The target is a DUF3024 domain-containing protein from Chloroflexota.

Target sequence: MNPTEYLIVIKTTIVANPIIASHQITRQRSSDYDAYIRVIASFIDNSRLEIMEYARITVEDDMELTRYSYHWMDSDNNLLIRWDNAEHYPDLPNFPYHLHDGDEKNVVPGEPMNISRVLDLIAERLEK

Starting nanobody, numbered sequentially like the target: DVQLVESGGGLVQAGGSLRVSCAASGRTDSLNYMGWFRQAPGKEREFVAAIDLLGGDTYYADSVKGRFTISRDSAKNTVYLQMNSLKPEDTAVYYCAASRSLDGSRVPRAGLYDYWGQGTQVTVSS

Modelled complex:
């Protein structure tokens, strides 16, 4: 998979997801070796997710998601959860993967994320 | 582990132009934003401009829009601030700043930035 095809897969994943009511791509670019995309998605409950992904081609001609931020917020822009891998918290278990739960200062260990996994977690929350 | 070195400051007449540079060294591959803040004597440090090192988006304070341009040379890990139509109120120490954060909503906020340069003086005479 090349960087341009990676962007198509991300955009297709967003368009196909039934909890997403609308979306806007605010930035995208690619080269022979990397891809970057930023999207604002609105869900059926009026909450929003700001998606940022930066992916690079590997030596095996695959795409690796190397940096990401998935910032989920309510209709008033209050933080619900942000999943990201910014290298800020080297002493947390499973560094660099973490999430901010309800408050920027409430940082807990996380797992590697991607857009499909984040959307599944949000869908579970919205069923309640 | 990241060092930022500014250069290019100096004295210039009002209406003139100046370019300041910031070279980043060390563990620069974790940086996501670089930018410029400035501080005049007796005032708080204020945001000037920043660039998203991954996506290329640029951010400007309202006071400098249309006069200042931020750019980068990724091969040299260097960010530039081209300052045109300078005014006496642009007189300040200009600080380079860099961030490992991925939170684009806080780019104008000084608290986002993990690394700071020593600053370079820009003086605009009337």
């Amino acid at each position: 998979m090349n960087p341009t095809e990676y962007l198509i897969v991300i955009k297709t994943t967003i368009v196909a997801n039934p909890i997403i009511a609308s979306h806007q791509i605010t930035r995208q670019r690619s080269s022979d070796y990397d891809a970057y995309i930023r999207v604002i998605a609105s869900f059926i409950d009026n909450s929003r997710l700001e998606i940022m992904e930066y992916a690079r081609i590997t030596v095996e001609d695959d795409m690796e998601l190397t940096r990401y931020s998935y910032h989920w917020m309510d209709s008033d822009n209050n933080l619900l959860i942000r999943w990201d891998n910014a290298e800020h918290y080297p002493d947390l278990p499973n560094f660099p993967y973490h999430l901010h739960d309800g408050d920027e200062k409430n940082v807990v260990p996380g797992e590697p994320m991607n857009i499909s996994r984040v959307l599944d977690l949000i869908a579970e929350r919205l069923e309640k | 582990d990241v060092q930022l070195v500014e250069s290019g400051g100096g004295l210039v007449q009002a209406g003139g132009s100046l370019r300041v540079s910031c070279a980043a060294s060390g563990r620069t591959d974790s940086l996501n934003y670089m930018g410029w803040f400035r501080q005049a004597p007796g005032k708080e440090r204020e945001f000037v401009a920043a660039i998203d090192l991954l996506g290329g988006d640029t951010y400007y304070a309202d006071s400098v829009k249309g006069r200042f341009t931020i750019s980068r040379d990724s091969a040299k890990n260097t960010v530039y601030l081209q300052m045109n139509s300078l005014k006496p109120e642009d007189t300040a120490v200009y600080y380079c700043a860099a961030s490992r954060s991925l939170d684009g909503s806080r780019v104008p906020r000084a608290g986002l930035y993990d690394y700071w340069g020593q600053g370079t003086q820009v003086t605009v005479s009337s």

Every structure and binding outcome described here comes from computational prediction, not from measurement.

What happens with G56E/S101M? In the nanobody, G56 in CDR2 only grazes target R27, and S101 in CDR3 grazes target A86 and H88. The calculation strongly disfavors the design, so the starting sequence remains the parent. No reliable binding pose emerges, perhaps because one or both sites lack room for a longer side chain.

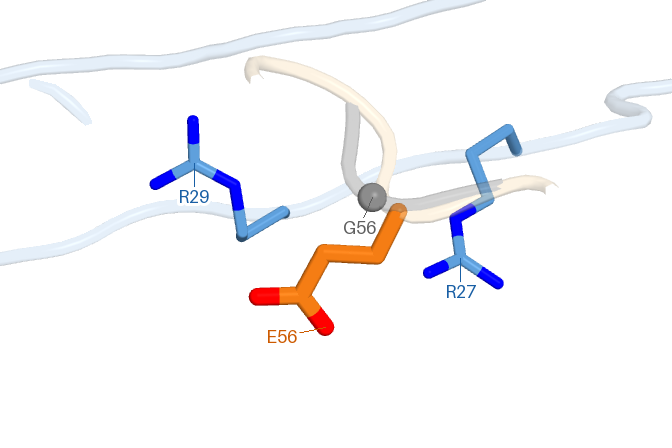
G56E near target R27 and R29, with the old side chain gray, the new one orange and target residues blue. Each close-up shows one of several predicted models, with close polar atoms joined by dashes; the text counts only contacts that most of the models share.

How does G55S/D57Y in CDR2 fare? G55 hydrogen-bonds through its backbone to target R27, and D57 rests against that arginine in a salt bridge. The design is predicted to bind far more weakly and is dropped. Its placement is uncertain. Tyrosine cannot supply the negative charge, and serine may restrict a backbone that needs glycine's flexibility.

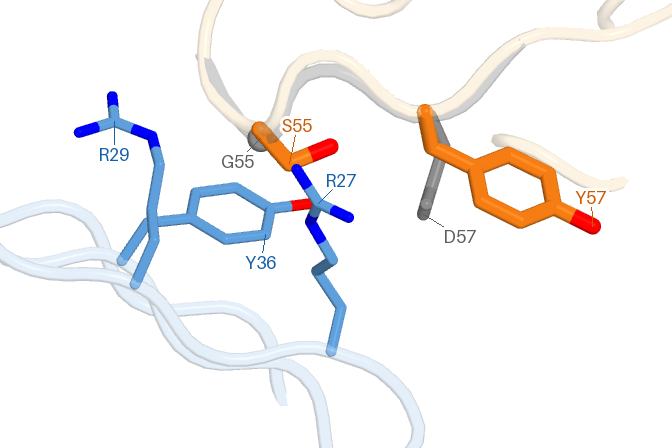
G55S/D57Y laid onto the parent's pose, with target R27, R29 and Y36.

What about L54I/D103Q? L54 in CDR2 lies against target Y36, Y54 and R67, with a backbone hydrogen bond to R29. D103 in CDR3 forms a salt bridge with target R82 but sits near the like-charged E104. Predicted binding is about the same, and the parent stays. I54 keeps the leucine's contacts, while Q103 hydrogen-bonds to target H71 and R82, which may offset the lost charge pair.

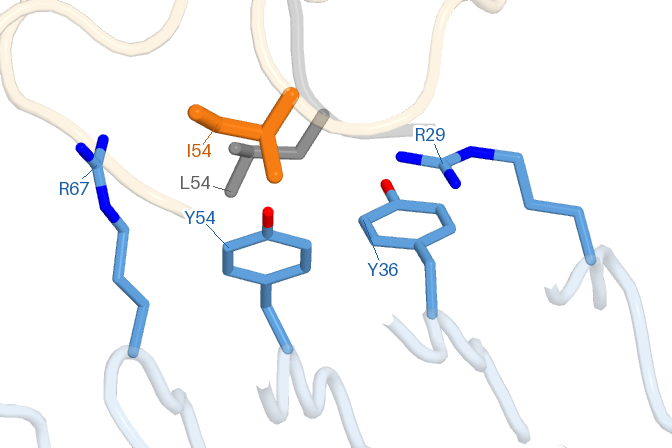
L54I among target R29, Y36, Y54 and R67.

What follows from N32S/S101W? N32 in CDR1 hydrogen-bonds to target R67, while S101 lies at the edge of target A86 and H88. This pair is heavily disfavored by the calculation and set aside. No convincing complex forms. Serine may be too short to reach the arginine, or tryptophan too bulky for its site.

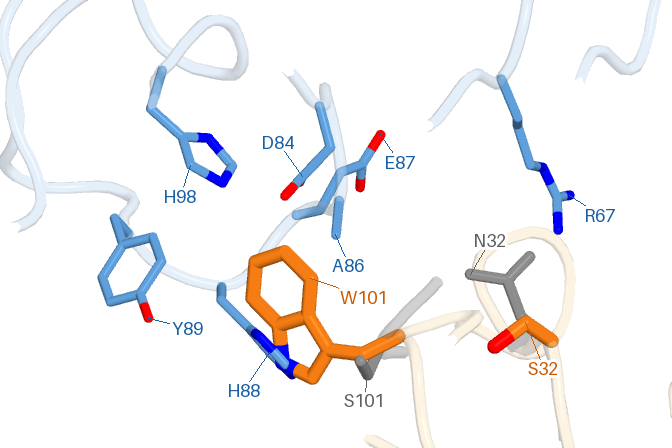
N32S/S101W laid onto the parent's pose, near target R67, A86, E87 and H88.

How does CDR3 respond to L102P/D114E? L102 nestles against target M52, R67 and A86, and D114 hydrogen-bonds to target H88. The calculation shows no real preference, so the parent is retained. P102 instead meets target S69 and makes a backbone hydrogen bond to R38, while E114 keeps the histidine bond. Gains and losses may cancel, since the nanobody's N32 hydrogen bond and D52 salt bridge disappear.

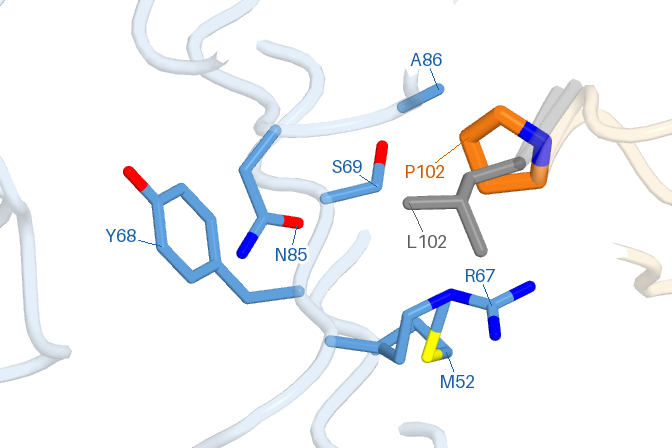
L102P beside target M52, R67, S69 and A86.

What does R100I/D114S do? R100 in CDR3 leans on target H88 and hydrogen-bonds to the backbone of E87, while D114 bonds to the same histidine. The design is predicted to bind more weakly and is not kept. I100 lies against both target residues, but S114 has no stable contact. The lost hydrogen bonds are a plausible cost.

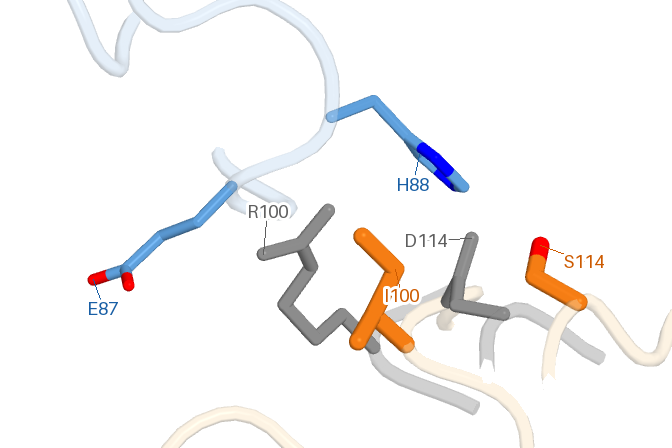
R100I/D114S beside target E87 and H88.

And R100E/D114G, at the same positions facing target E87 and H88? Predicted binding is much weaker, leaving the parent in place. The design finds no dependable pose. E100 would bring negative charge toward target E87, and G114 has no side chain to offer the histidine, so either could be responsible.

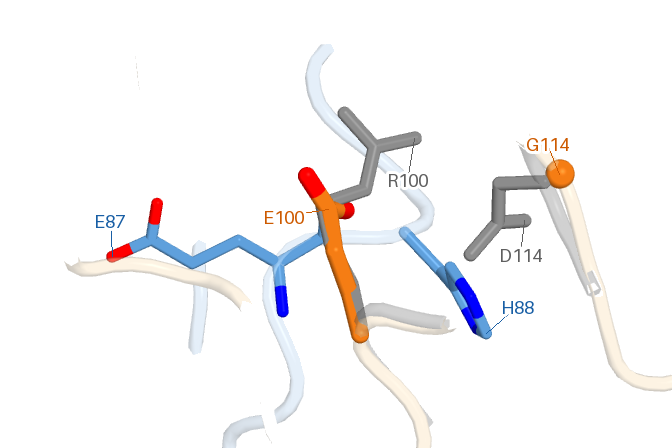
R100E/D114G laid onto the parent's pose, with target E87 and H88.

What comes of R100V/S105H? R100 contacts target E87 and H88, whereas S105, also in CDR3, has no lasting partner. The calculation favors this design, and it becomes the parent. V100 stays against target H88, and H105 hydrogen-bonds to target E50 while packing against H71 and M73. A ring that offers both a polar bond and packing surface plausibly suits this patch, though neither mutation is tested alone.

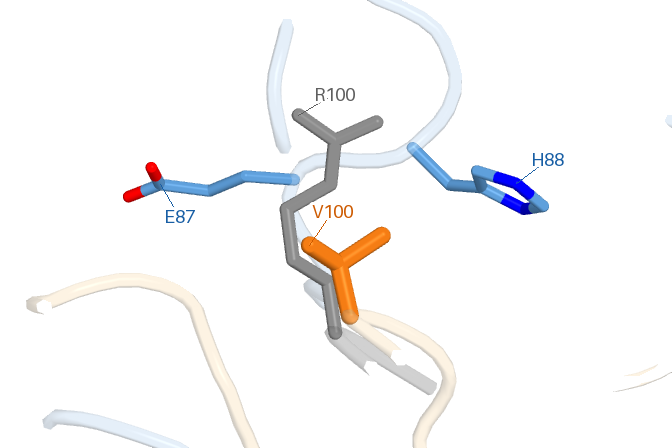
R100V beside target E87 and H88.

How does this parent take D29N/L102V? The backbone of D29 in CDR1 bonds to target R67, and L102 now touches target M52 and A86. Binding is predicted to weaken, and both mutations are discarded. N29 preserves the backbone bond, and V102 adds target R67, S69 and D84 as neighbors. The contacts do not explain the decline, although removing an acid near an arginine might contribute.

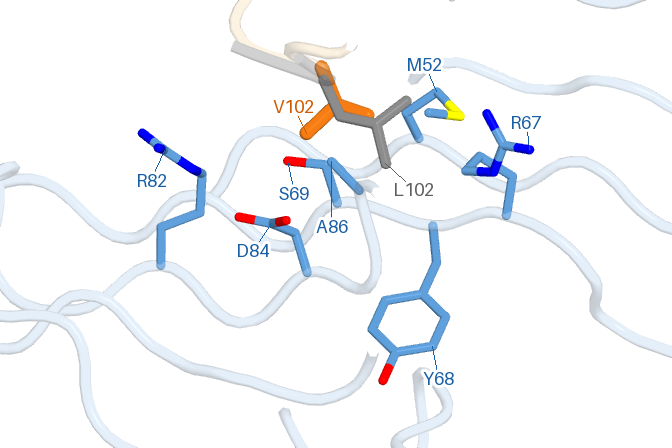
L102V among target M52, R67, S69, D84 and A86.

What is the effect of G56Q/L102N? G56 just brushes target R27, while L102 covers target M52 and A86. The design is disfavored by the calculation, and the parent stands. Q56 reaches target R29, and N102 meets target M52, Y68 and S69, bonding to the Y68 backbone. A polar amide may be a poorer match than leucine for the nonpolar methionine and alanine.

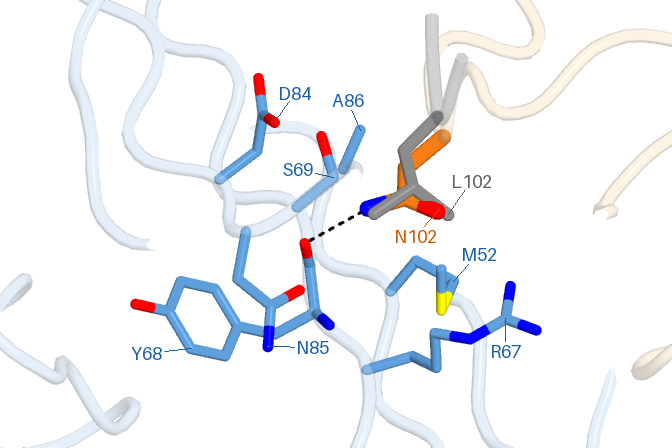
L102N near target M52, Y68, S69 and A86.

Where does L54V/G56L lead? L54 sits against target Y36, Y54 and R67 and bonds to R29, while G56 hardly meets target R27. The prediction is weaker binding, so neither mutation carries forward. V54 keeps the same partners and L56 gains none, leaving no clear explanation. Valine may fill the space less well, or the loop may prefer glycine at 56.

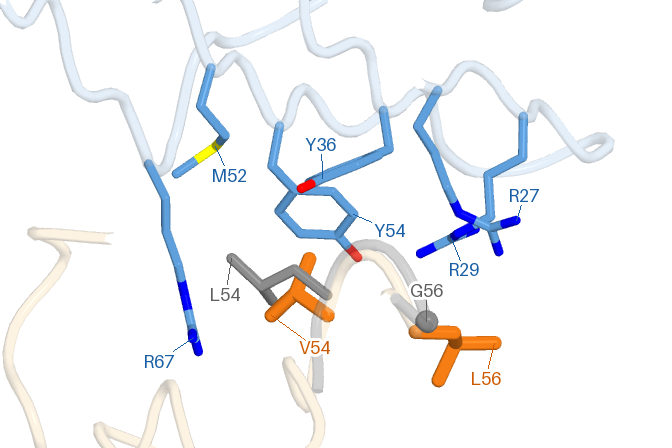
L54V/G56L near target R27, R29, Y36, Y54 and R67.

What happens with D57V/D114A? D57 pairs with target R27, and D114 both hydrogen-bonds to and rests on target H88. The calculation strongly disfavors the pair, and the parent is unchanged. No trustworthy pose is found, probably because nonpolar side chains cannot replace the acids' polar interactions.

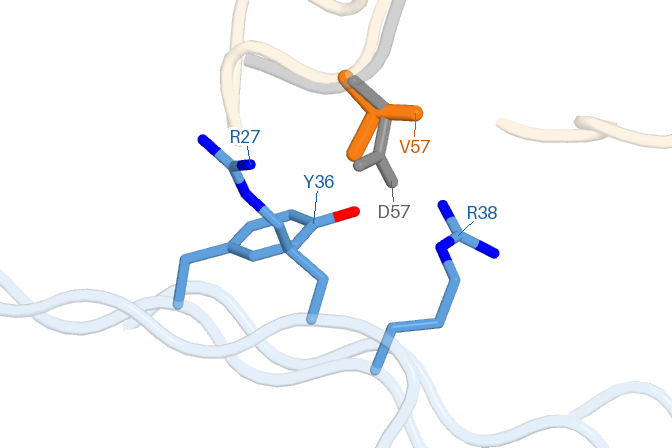
D57V laid onto the parent's pose, with target R27, Y36 and R38.

How about G55K/S101R? The G55 backbone bonds to target R27, and S101 lightly touches target A86. This design is predicted to bind far more weakly and is left behind. It has no well-defined position on the target. Both small residues become long and positive, inviting crowding and, for K55, possible repulsion from nearby target arginines.

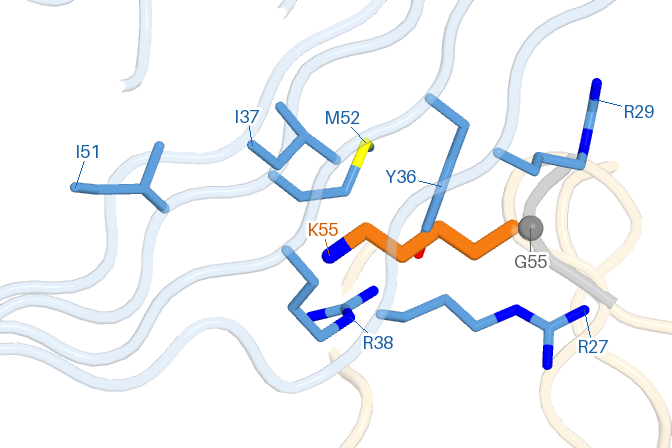
G55K laid onto the parent's pose, near target R27, R29, Y36 and R38.

What does S30I/V107I bring? S30 in CDR1 lies against target E87, while V107 in CDR3 makes no consistent contact. The design is predicted to bind more tightly and takes over as the parent. I30 stays on target E87, and I107 still has no steady partner. The nanobody's V100 now also touches target E87, and its R106 forms a salt bridge with target E104. The isoleucines may add nonpolar packing or adjust the loops, but their shares cannot be separated.

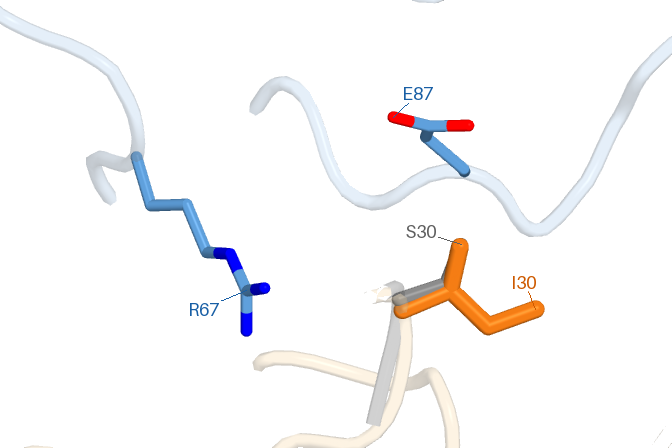
S30I beside target R67 and E87.

How does CDR1 handle N32Y/Y33F? N32 hydrogen-bonds to target R67, and Y33 by now only skims target R38. The calculation weighs heavily against the design, which is not adopted. No credible pose results. A large ring at 32 may not fit where the small amide meets the arginine, though Y33 also loses its hydroxyl.

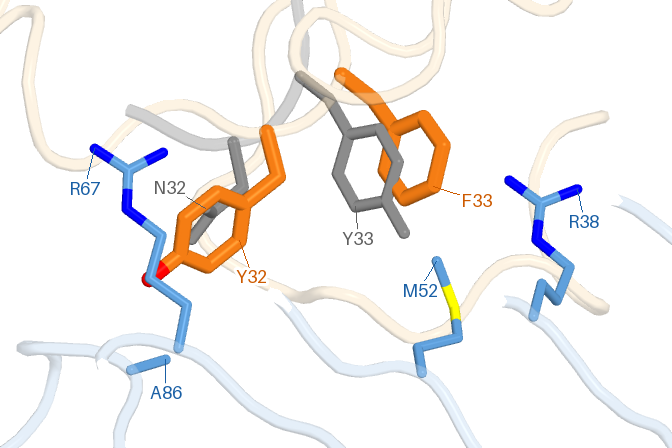
N32Y/Y33F near target R38, M52, R67 and A86.

And L31I/Y33F in the same loop? The L31 backbone bonds to target R67, while Y33 has only marginal contact with target R38. Predicted binding is essentially unchanged, so the parent stays. I31 loses the bond and F33 remains peripheral, but the nanobody's L102 gains a backbone bond to target R38. Tolerance of Y33F here suggests that N32Y was the main problem in the preceding design.

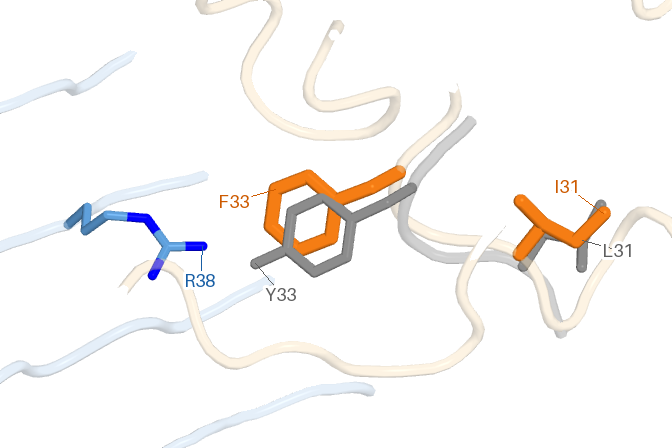
L31I/Y33F with target R38.

What results from G56E/D114N? G56 is at the fringe of target R27, and D114 is hydrogen-bonded and packed to target H88. The design is predicted to bind much more weakly and is dropped. E56 gains a salt bridge with target R29, but N114 nearly loses touch with the histidine. This fits a need for an acid at 114, although giving up glycine at 56 may also be costly.

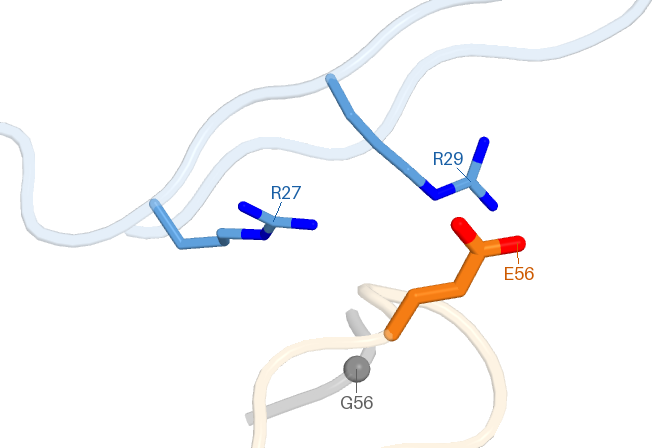
G56E beside target R27 and R29.

What about N32Y/R109P? N32 bonds to target R67, whereas R109 in CDR3 has no steady target contact. The pair is strongly disfavored by the calculation, and the parent holds. Y32 turns to target Y36 and M52, P109 remains unengaged, and the nanobody loses its salt bridges from D52 to target R38 and from D103 to target R82. The tyrosine may displace the interface, or proline may reshape CDR3.

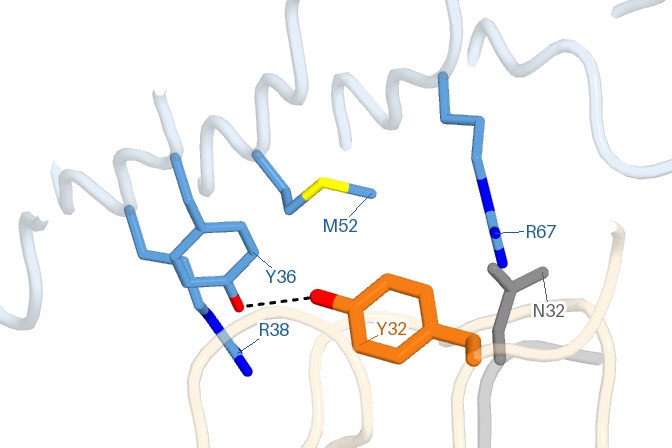
N32Y among target Y36, R38, M52 and R67.

The best design overall carries S30I/R100V/S105H/V107I. It is predicted to bind more tightly than the start, with moderate confidence in its interface.

Final sequence: DVQLVESGGGLVQAGGSLRVSCAASGRTDILNYMGWFRQAPGKEREFVAAIDLLGGDTYYADSVKGRFTISRDSAKNTVYLQMNSLKPEDTAVYYCAASVSLDGHRIPRAGLYDYWGQGTQVTVSS

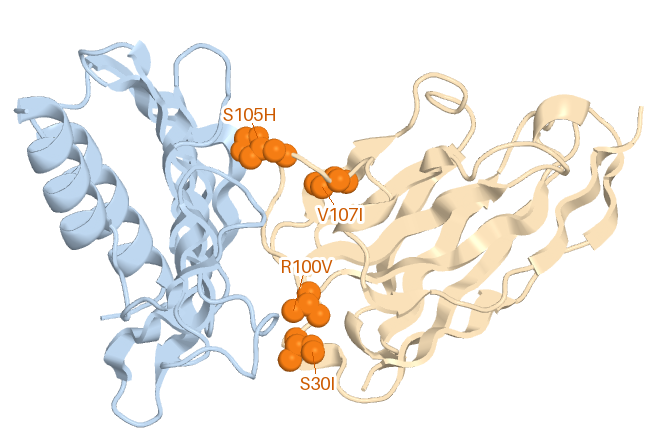
The final complex, with the target pale blue, the nanobody pale orange and the mutated side chains as orange spheres.

For this target, the predictions favor acids facing its arginines: nanobody D52 with R38, D57 with R27, and D103 with R82, where glutamine also appears acceptable. They favor an acid at nanobody position 114 for target H88, and N32 for target R67, which also bonds to the CDR1 backbone. Nonpolar side chains supply packing: leucine or isoleucine at 54 against target Y36 and Y54, L102 against target M52 and A86, and I30 and V100 around target E87 and H88. Nanobody H105 suits the target's E50, H71 and M73 patch, and its neighbor R106 pairs with target E104.

The predictions argue against enlarging nanobody G55, G56 or S101, replacing N32, or removing the acid at 57 or 114. Because the mutations come in pairs, each of these single-position preferences remains an inference.